Researcher: The target is the DUF5348 domain-containing protein from Treponema.

Target sequence: MAKETITGQLTFDINSGKFWITEAEEGAPLTSLEFGDTFEVFCNGKWVETGIEITNDDEGNLLFKLKNTNFAGILDGLEVRQEIQKP

Starting nanobody, numbered sequentially along the chain: QVQLQESGGGLVQAGGSLRLSCAASGYGFSGFILGWYRQAPGKEREFVAAIDIDGGASYADSVKGRFTISRDNAKNTVYLQMNSLKPEDTAVYYCAALKPIYYRLKAYWGQGTQVTVSS

Co-folded model of the target and the binder:
């Protein structure tokens, strides 16, 4: 079993309602992310284990958040990686 | 307007099971993230489970392994299967349909269904 680390940018596609890891340079989709998936985000010089969740802001609006971080709301462009099994 | 109607709540003994349903009228669920929240007396509404448009599911730690969220887009219905119920699961359960708008989620809430778990 070969494993592969997919590294790229976190991208939210509003039309499909899906998160993707996309290529940093050209933005091509590499893999999708679902609720329940774990991955890592680069934060303050370190890779932090995370997942997508929903939280509230101070006004009660719901927004996306990365678990174990303070990233919430606009998540596009964050550097992320995930280990996957090669097809 | 999306209108949501929960059903399936009731009184159940500890260790028992219930299945909640939430049906939409007016619009279909196919473009929505769906979720279940609950509120016990004197507490804030808390997250229970969510399911994305592809069926990926996330759960609160307190219900992992006991509750299962699922969706049937053809019937415009989201379900919450609740097994191994405990008295601390007693709450009003709310279904939610969440539509992403820029960086926020617009929530459409149901009216709630009472779940009471007796020891």
């Amino acid at each position: 079993m070969a494993k592969e680390t997919i590294t790229g940018q976190l991208t939210f596609d509003i039309n499909s309602g899906k998160f993707w890891i996309t290529e940093a340079e050209e933005g091509a989709p590499l893999t999708s992310l679902e609720f329940g998936d774990t991955f890592e985000v680069f934060c303050n010089g370190k890779w932090v284990e995370t997942g997508i969740e929903i939280t509230n802001d101070d006004e009660g609006n719901l927004l996306f958040k990365l678990k174990n971080t303070n990233f919430a709301g606009i998540l596009d462009g964050l550097e992320v990686r995930q280990e996957i099994q090669k097809p | 307007q999306v209108q949501l109607q929960e059903s399936g709540g009731g009184l159940v003994q500890a260790g028992g099971s219930l299945r909640l349903s939430c049906a939409a009228s007016g619009y279909g669920f196919s473009g929505f993230i769906l979720g279940w929240y609950r509120q016990a007396p004197g507490k804030e509404r808390e997250f229970v489970a969510a399911i994305d448009i592809d069926g990926g599911a996330s759960y609160a730690d307190s219900v992992k392994g006991r509750f299962t969220i699922s969706r049937d887009n053809a019937k415009n219905t989201v379900y919450l299967q609740m097994n191994s119920l405990k008295p601390e699961d007693t709450a009003v359960y709310y279904c939610a349909a969440l539509k992403p708008i820029y960086y926020r989620l617009k929530a459409y809430w149901g009216q709630g269904t009472q779940v009471t778990v007796s020891s």

Modeller: All structures and binding outcomes here are predictions about the interface, with no experiment behind them.

Researcher: The first step is Y103P, in the binder's CDR3. What happens?

Modeller: Predicted binding is much stronger, and this design becomes the reference. Proline touches target Gly73 and Ile74, as tyrosine does. The gain appears next door, where binder Tyr102 now settles against target Phe12, Phe19 and Phe64. Proline restricts the backbone, so it may shape the loop to present Tyr102 to those rings.

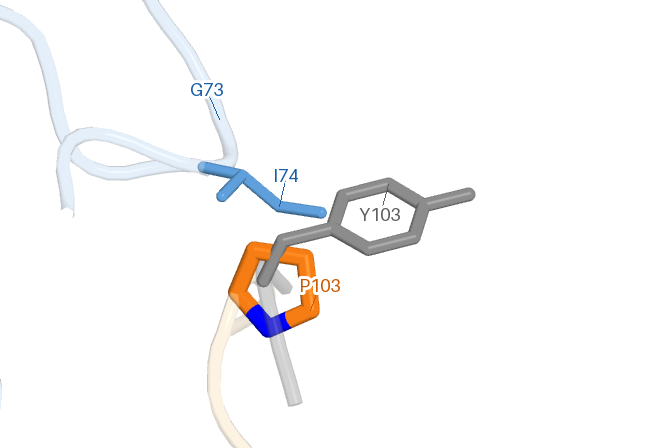
Y103P beside target Gly73 and Ile74, with the old side chain gray, the new one orange and target residues blue. Each close-up shows one of several predicted models, with close polar atoms joined by dashes; the text follows the consensus of the predictions, so the two can differ.

Researcher: What about D52E+S58Y, in CDR2?

Modeller: The calculation strongly disfavors the pair, so the reference stays. Binder Asp52 lies against target Glu34 and Phe35 and hydrogen-bonds to the Phe35 backbone, while binder Ser58 also touches Phe35. The variant has no reliable placement on the target. Larger side chains may crowd this loop, but neither change can be singled out.

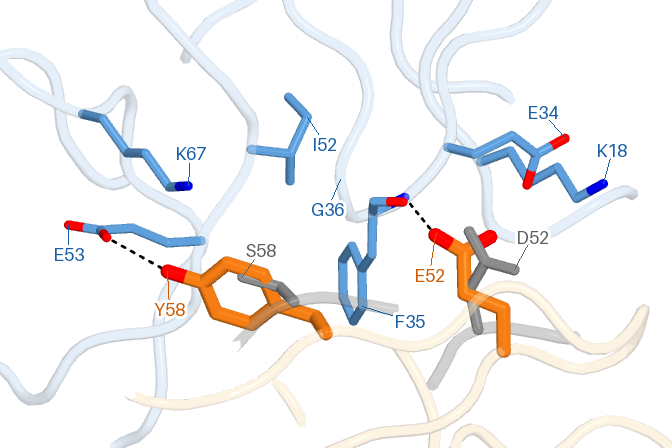
D52E+S58Y with nearby target residues, including Glu34, Phe35 and Lys67.

Researcher: How does Y102F fare in CDR3?

Modeller: The modelled interface deteriorates sharply, and tyrosine is kept. Besides meeting the aromatic patch, binder Tyr102 hydrogen-bonds to target Asp76 and to the backbone of Leu75 and Asp76. Phenylalanine touches target Phe12, Ile74 and Asp76, but loses those bonds along with the Phe19 and Phe64 contacts. The hydroxyl probably anchors the ring in place.

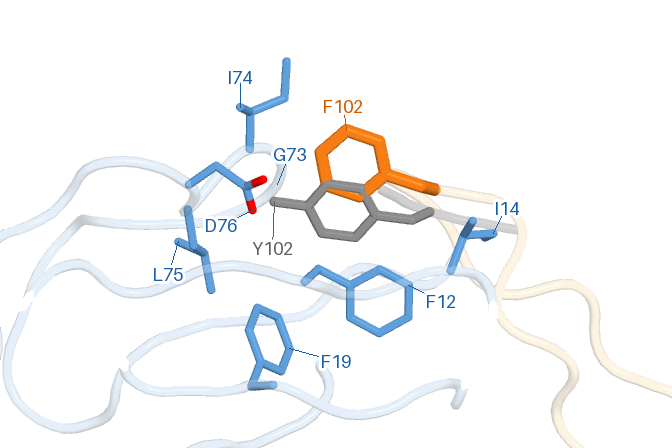
Y102F among target residues including Phe12, Phe19, Leu75 and Asp76.

Researcher: And A57T, in CDR2?

Modeller: Predicted binding is about the same, so alanine stays. Binder Ala57 makes a backbone-to-backbone hydrogen bond with target Phe35. Threonine keeps it and also bonds to the backbone of target Gly36, with no evident benefit. Main-chain pairing like this probably needs nothing from threonine's extra atoms.

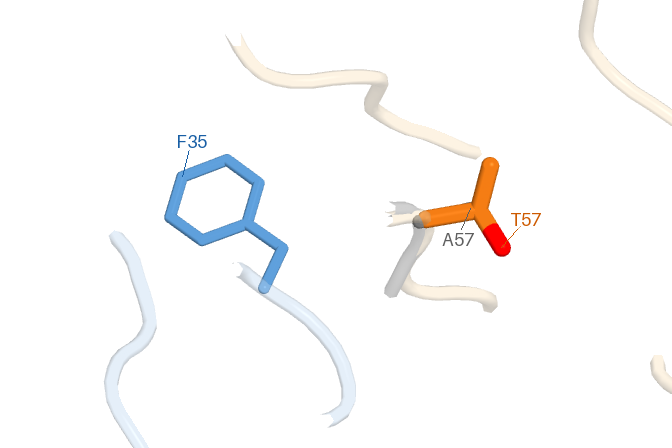
A57T next to target Phe35.

Researcher: What comes of P100L, in CDR3?

Modeller: Predicted binding is far weaker, and proline is retained. Binder Pro100 rests on target Phe12 and Phe64, while with leucine the nanobody cannot be placed with any certainty. The compact ring may fit this patch better or hold the loop in shape, but there are no new contacts to decide between those ideas.

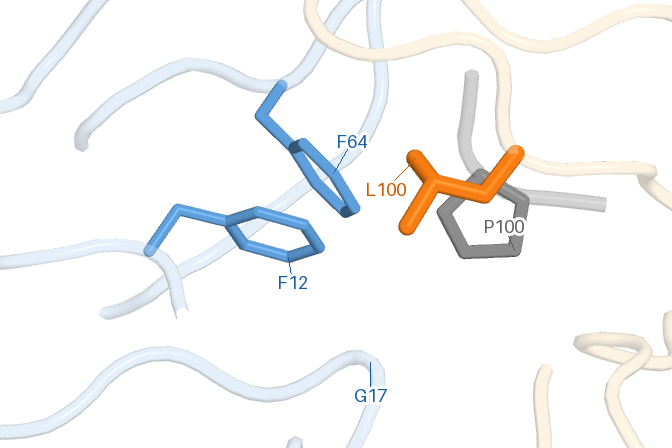
P100L with target Phe12, Gly17 and Phe64.

Researcher: What does A57I+P103Y do?

Modeller: It is predicted to destabilize the complex greatly and is dropped. The reference has binder Ala57 bonded to target Phe35 and binder Pro103 against target Gly73 and Ile74, whereas the variant's position is too uncertain to assign contacts. Restoring tyrosine undoes the first step, which is one likely cost. Isoleucine may add unwelcome bulk beside the paired backbones.

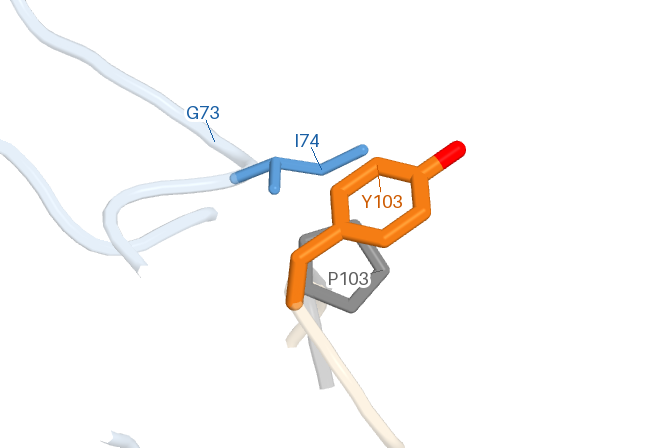
P103Y with target Gly73 and Ile74.

Researcher: Next is D54G+S58E, both in CDR2.

Modeller: The modelled interface improves, and both changes enter the reference. Binder Asp54 has a salt bridge with target Lys18 but sits near the like charge of target Glu34. Glycine gives up both interactions and only grazes Glu34. Binder Glu58 keeps serine's contact with target Phe35 and reaches target Lys67 to form a salt bridge. Reduced repulsion or the new charge pair could be responsible, and this step cannot separate them.

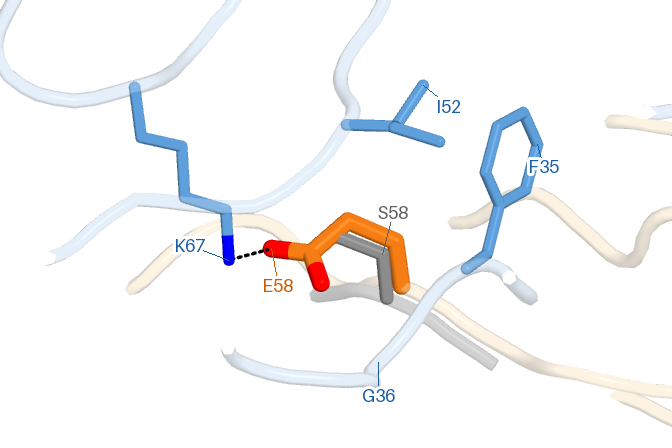
S58E with target Phe35, Gly36, Ile52 and Lys67.

Researcher: How does A57T behave on this new reference?

Modeller: The modelled interface is essentially unchanged, and alanine remains. Binder Ala57 now pairs with the backbones of both target Phe35 and Gly36, and threonine makes the same bonds. It seems to be tolerated in either background without adding anything.

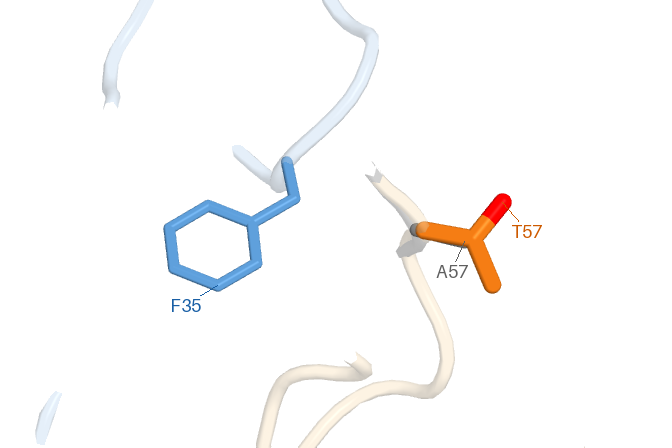
A57T beside target Phe35.

Researcher: What about G56H, its neighbour in CDR2?

Modeller: Predicted binding is weaker, so glycine stays. Binder Gly56 hydrogen-bonds through its backbone to target Glu34. Histidine also bonds to Glu34 and leans on Glu34 and Phe35, and binder Glu58 gains a bond to the backbone of target Gly36. However, binder Ala57 loses its backbone bond to Phe35, binder Asp52 its packing against Glu34, and binder Ile53 its contact with target Gly17. Making room for histidine appears to shift the loop at the expense of its neighbours.

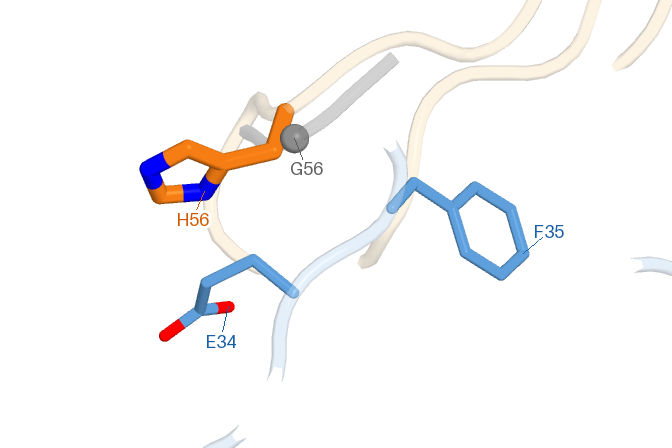
G56H with target Glu34 and Phe35.

Researcher: In CDR3, what is the effect of P103S+A107V?

Modeller: The pair is heavily disfavored by the calculation and is discarded. Binder Val107 sits against target Leu62, which alanine only brushes, and binder Leu98 gains contact with target Ile54. Serine keeps proline's contact with target Ile74 but not Gly73. Binder Tyr102 also leaves target Phe12 and Phe19, and binder Ala57 loses its bond to target Phe35. A looser loop without proline would fit these losses, though the two changes are not separated here.

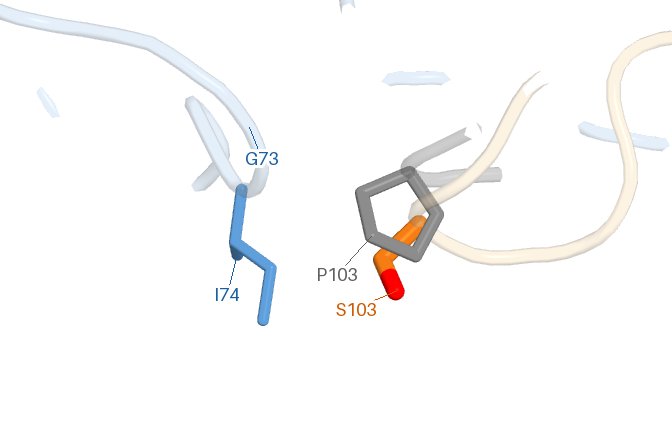
P103S beside target Gly73 and Ile74.

Researcher: And D52R+I53T, in CDR2?

Modeller: This is predicted to destabilize the complex severely, leaving the reference as it is. Binder Asp52 bonds to the backbone of target Phe35, and binder Ile53 touches target Gly17. No dependable arrangement emerges for the variant. Arginine might seem a good partner for target Glu34, but it is much longer than aspartate and may be unable to replace that bond. Both replacements of Asp52 come with a second change, so its importance remains an inference.

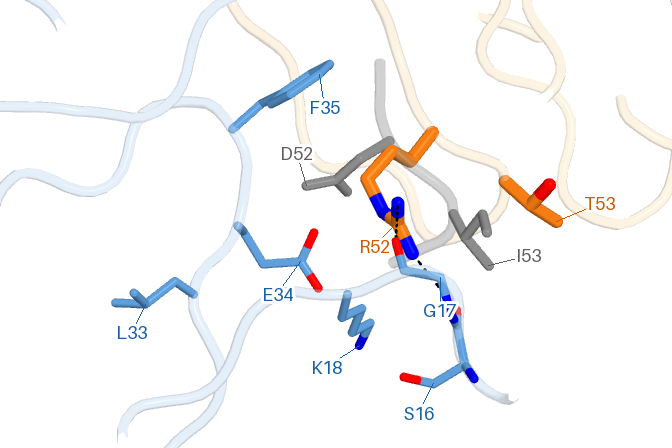
D52R+I53T with target residues including Gly17, Lys18, Glu34 and Phe35.

Researcher: What does G55H do in the same loop?

Modeller: Predicted binding hardly moves, and glycine is kept. Either residue only skims target Glu34, so histidine probably has free space here. A salt bridge between binder Arg104 and target Asp57 disappears with no clear overall cost.

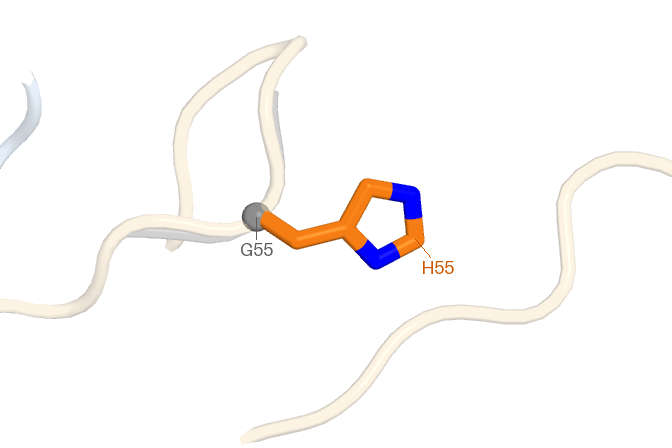
G55H, with no target residue close enough to be drawn.

Researcher: How about A57T+P103A?

Modeller: The modelled interface deteriorates, and neither change is carried forward. Threonine preserves the backbone bonds to target Phe35 and Gly36, and alanine preserves the contacts with target Gly73 and Ile74. Yet binder Tyr102 loses target Phe12 and Phe19, and binder Glu58 no longer lies against target Lys67. Since A57T alone is neutral on this reference, P103A is the likely cause.

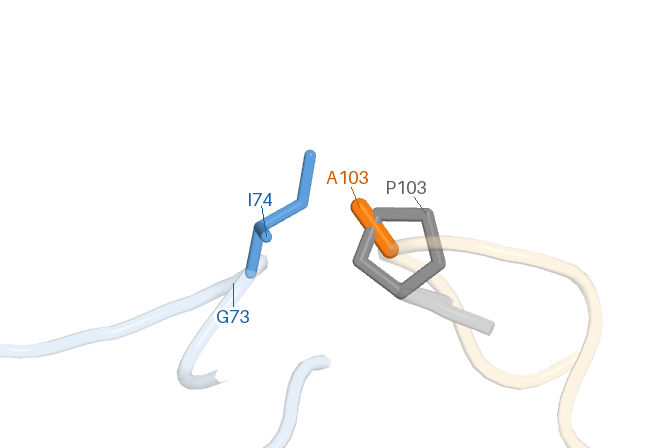
P103A next to target Gly73 and Ile74.

Researcher: What happens with P103I alone?

Modeller: Predicted binding is much weaker, so proline stays. Isoleucine touches target Ile74 but misses Gly73, and binder Tyr102 comes away from target Phe12, Phe19 and Phe64. Those are the very contacts gained in the first step. Hydrophobic bulk appears to be no substitute for proline's hold on the backbone.

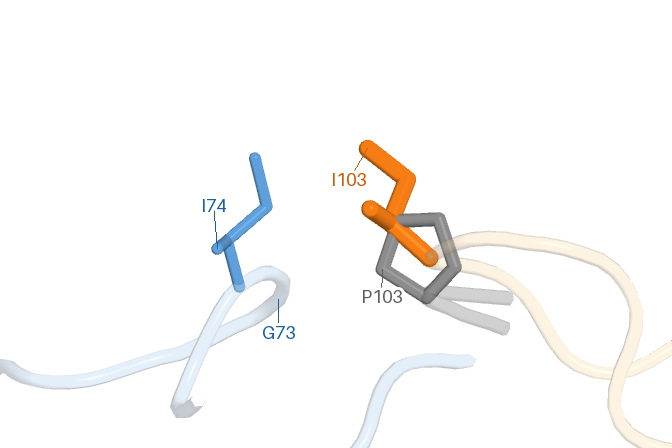
P103I with target Gly73 and Ile74.

Researcher: What is the outcome of R104L+A107P, in CDR3?

Modeller: The calculation favors the pair, and it becomes the reference. Binder Leu104 keeps arginine's contacts with target Asn61 and Leu63 while giving up the salt bridge to target Asp57. Binder Pro107 rests on target Leu62, which alanine scarcely reaches. Elsewhere, binder Pro100 loses target Phe64, and binder Glu58 loses its packing against target Lys67, though not the salt bridge, and nears the like charge of target Glu53. Nonpolar side chains may suit this target strand, and proline may stiffen the loop, but the mixed contacts only partly explain the gain, and neither change can claim it alone.

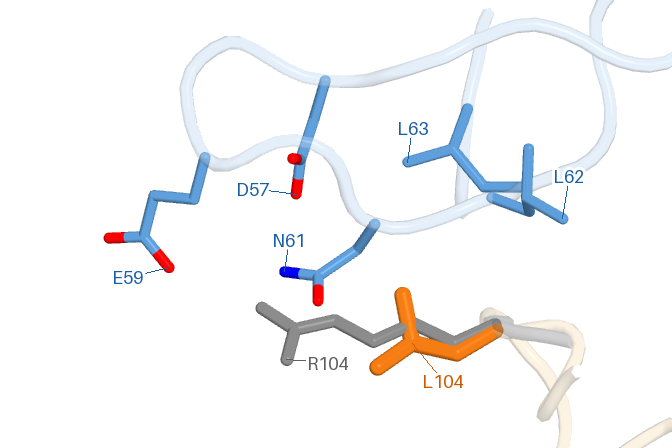
R104L with target Asp57, Glu59, Asn61, Leu62 and Leu63.

Researcher: And I33L+Y102M, in CDR1 and CDR3?

Modeller: The pair is predicted to destabilize the complex and is not kept. Binder Leu33 touches target Phe35 and Phe64, just as isoleucine does. Binder Met102 still meets target Phe12 and Phe64, but lacks tyrosine's contacts with Phe19 and Asp76 and its hydrogen bonds to Leu75 and Asp76. That echoes Y102F and points to the loss of tyrosine, although I33L may contribute.

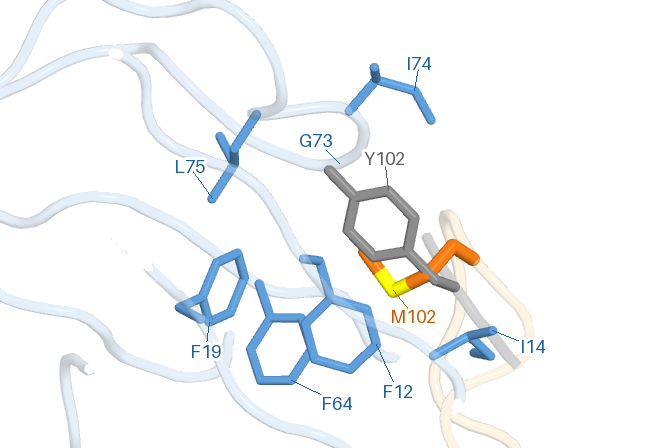
Y102M among target residues including Phe12, Phe19, Phe64 and Leu75.

Researcher: Which design is best overall?

Modeller: The one carrying D54G+S58E+Y103P+R104L+A107P. Its predicted binding is much stronger than that of the start, and its interface is modelled with confidence.

Final sequence: QVQLQESGGGLVQAGGSLRLSCAASGYGFSGFILGWYRQAPGKEREFVAAIDIGGGAEYADSVKGRFTISRDNAKNTVYLQMNSLKPEDTAVYYCAALKPIYPLLKPYWGQGTQVTVSS

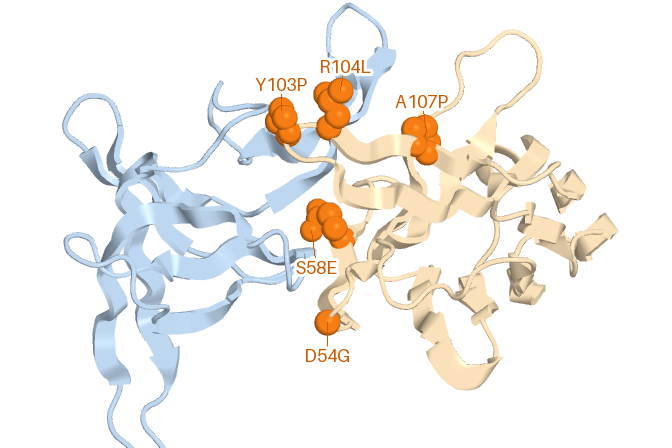
The whole final complex, with the target pale blue, the binder pale orange and the side chains that differ from the start as orange spheres.

Researcher: So what does this target want from a binder?

Modeller: The predictions favor a CDR3 that holds Tyr102 against target Phe12, Phe19 and Phe64, with hydrogen bonds to target Leu75 and Asp76. Binder Pro100 and Pro103 are both preferred, probably because they shape that loop. Along the target strand from Asn61 to Phe64, the favored design places nonpolar Leu104, Leu105 and Pro107, with Leu105 also pairing with the backbone of target Leu62.

The other anchor is target Phe35, surrounded by binder Ile33, Ala50, Asp52 and Glu58. There the predictions favor keeping Asp52 and Gly56, and alanine or threonine at binder position 57 for backbone pairing. Binder Gly54 and Glu58 are favored together, with the glutamate meeting target Lys67.

They argue against removing the hydroxyl of Tyr102, replacing Pro100 or Pro103, or putting a bulky residue at binder position 56. Large side chains at binder positions 52, 57 and 58 also look risky, though that evidence comes from paired changes. A new local contact seems a poor trade when it displaces Tyr102 or the CDR2 backbone.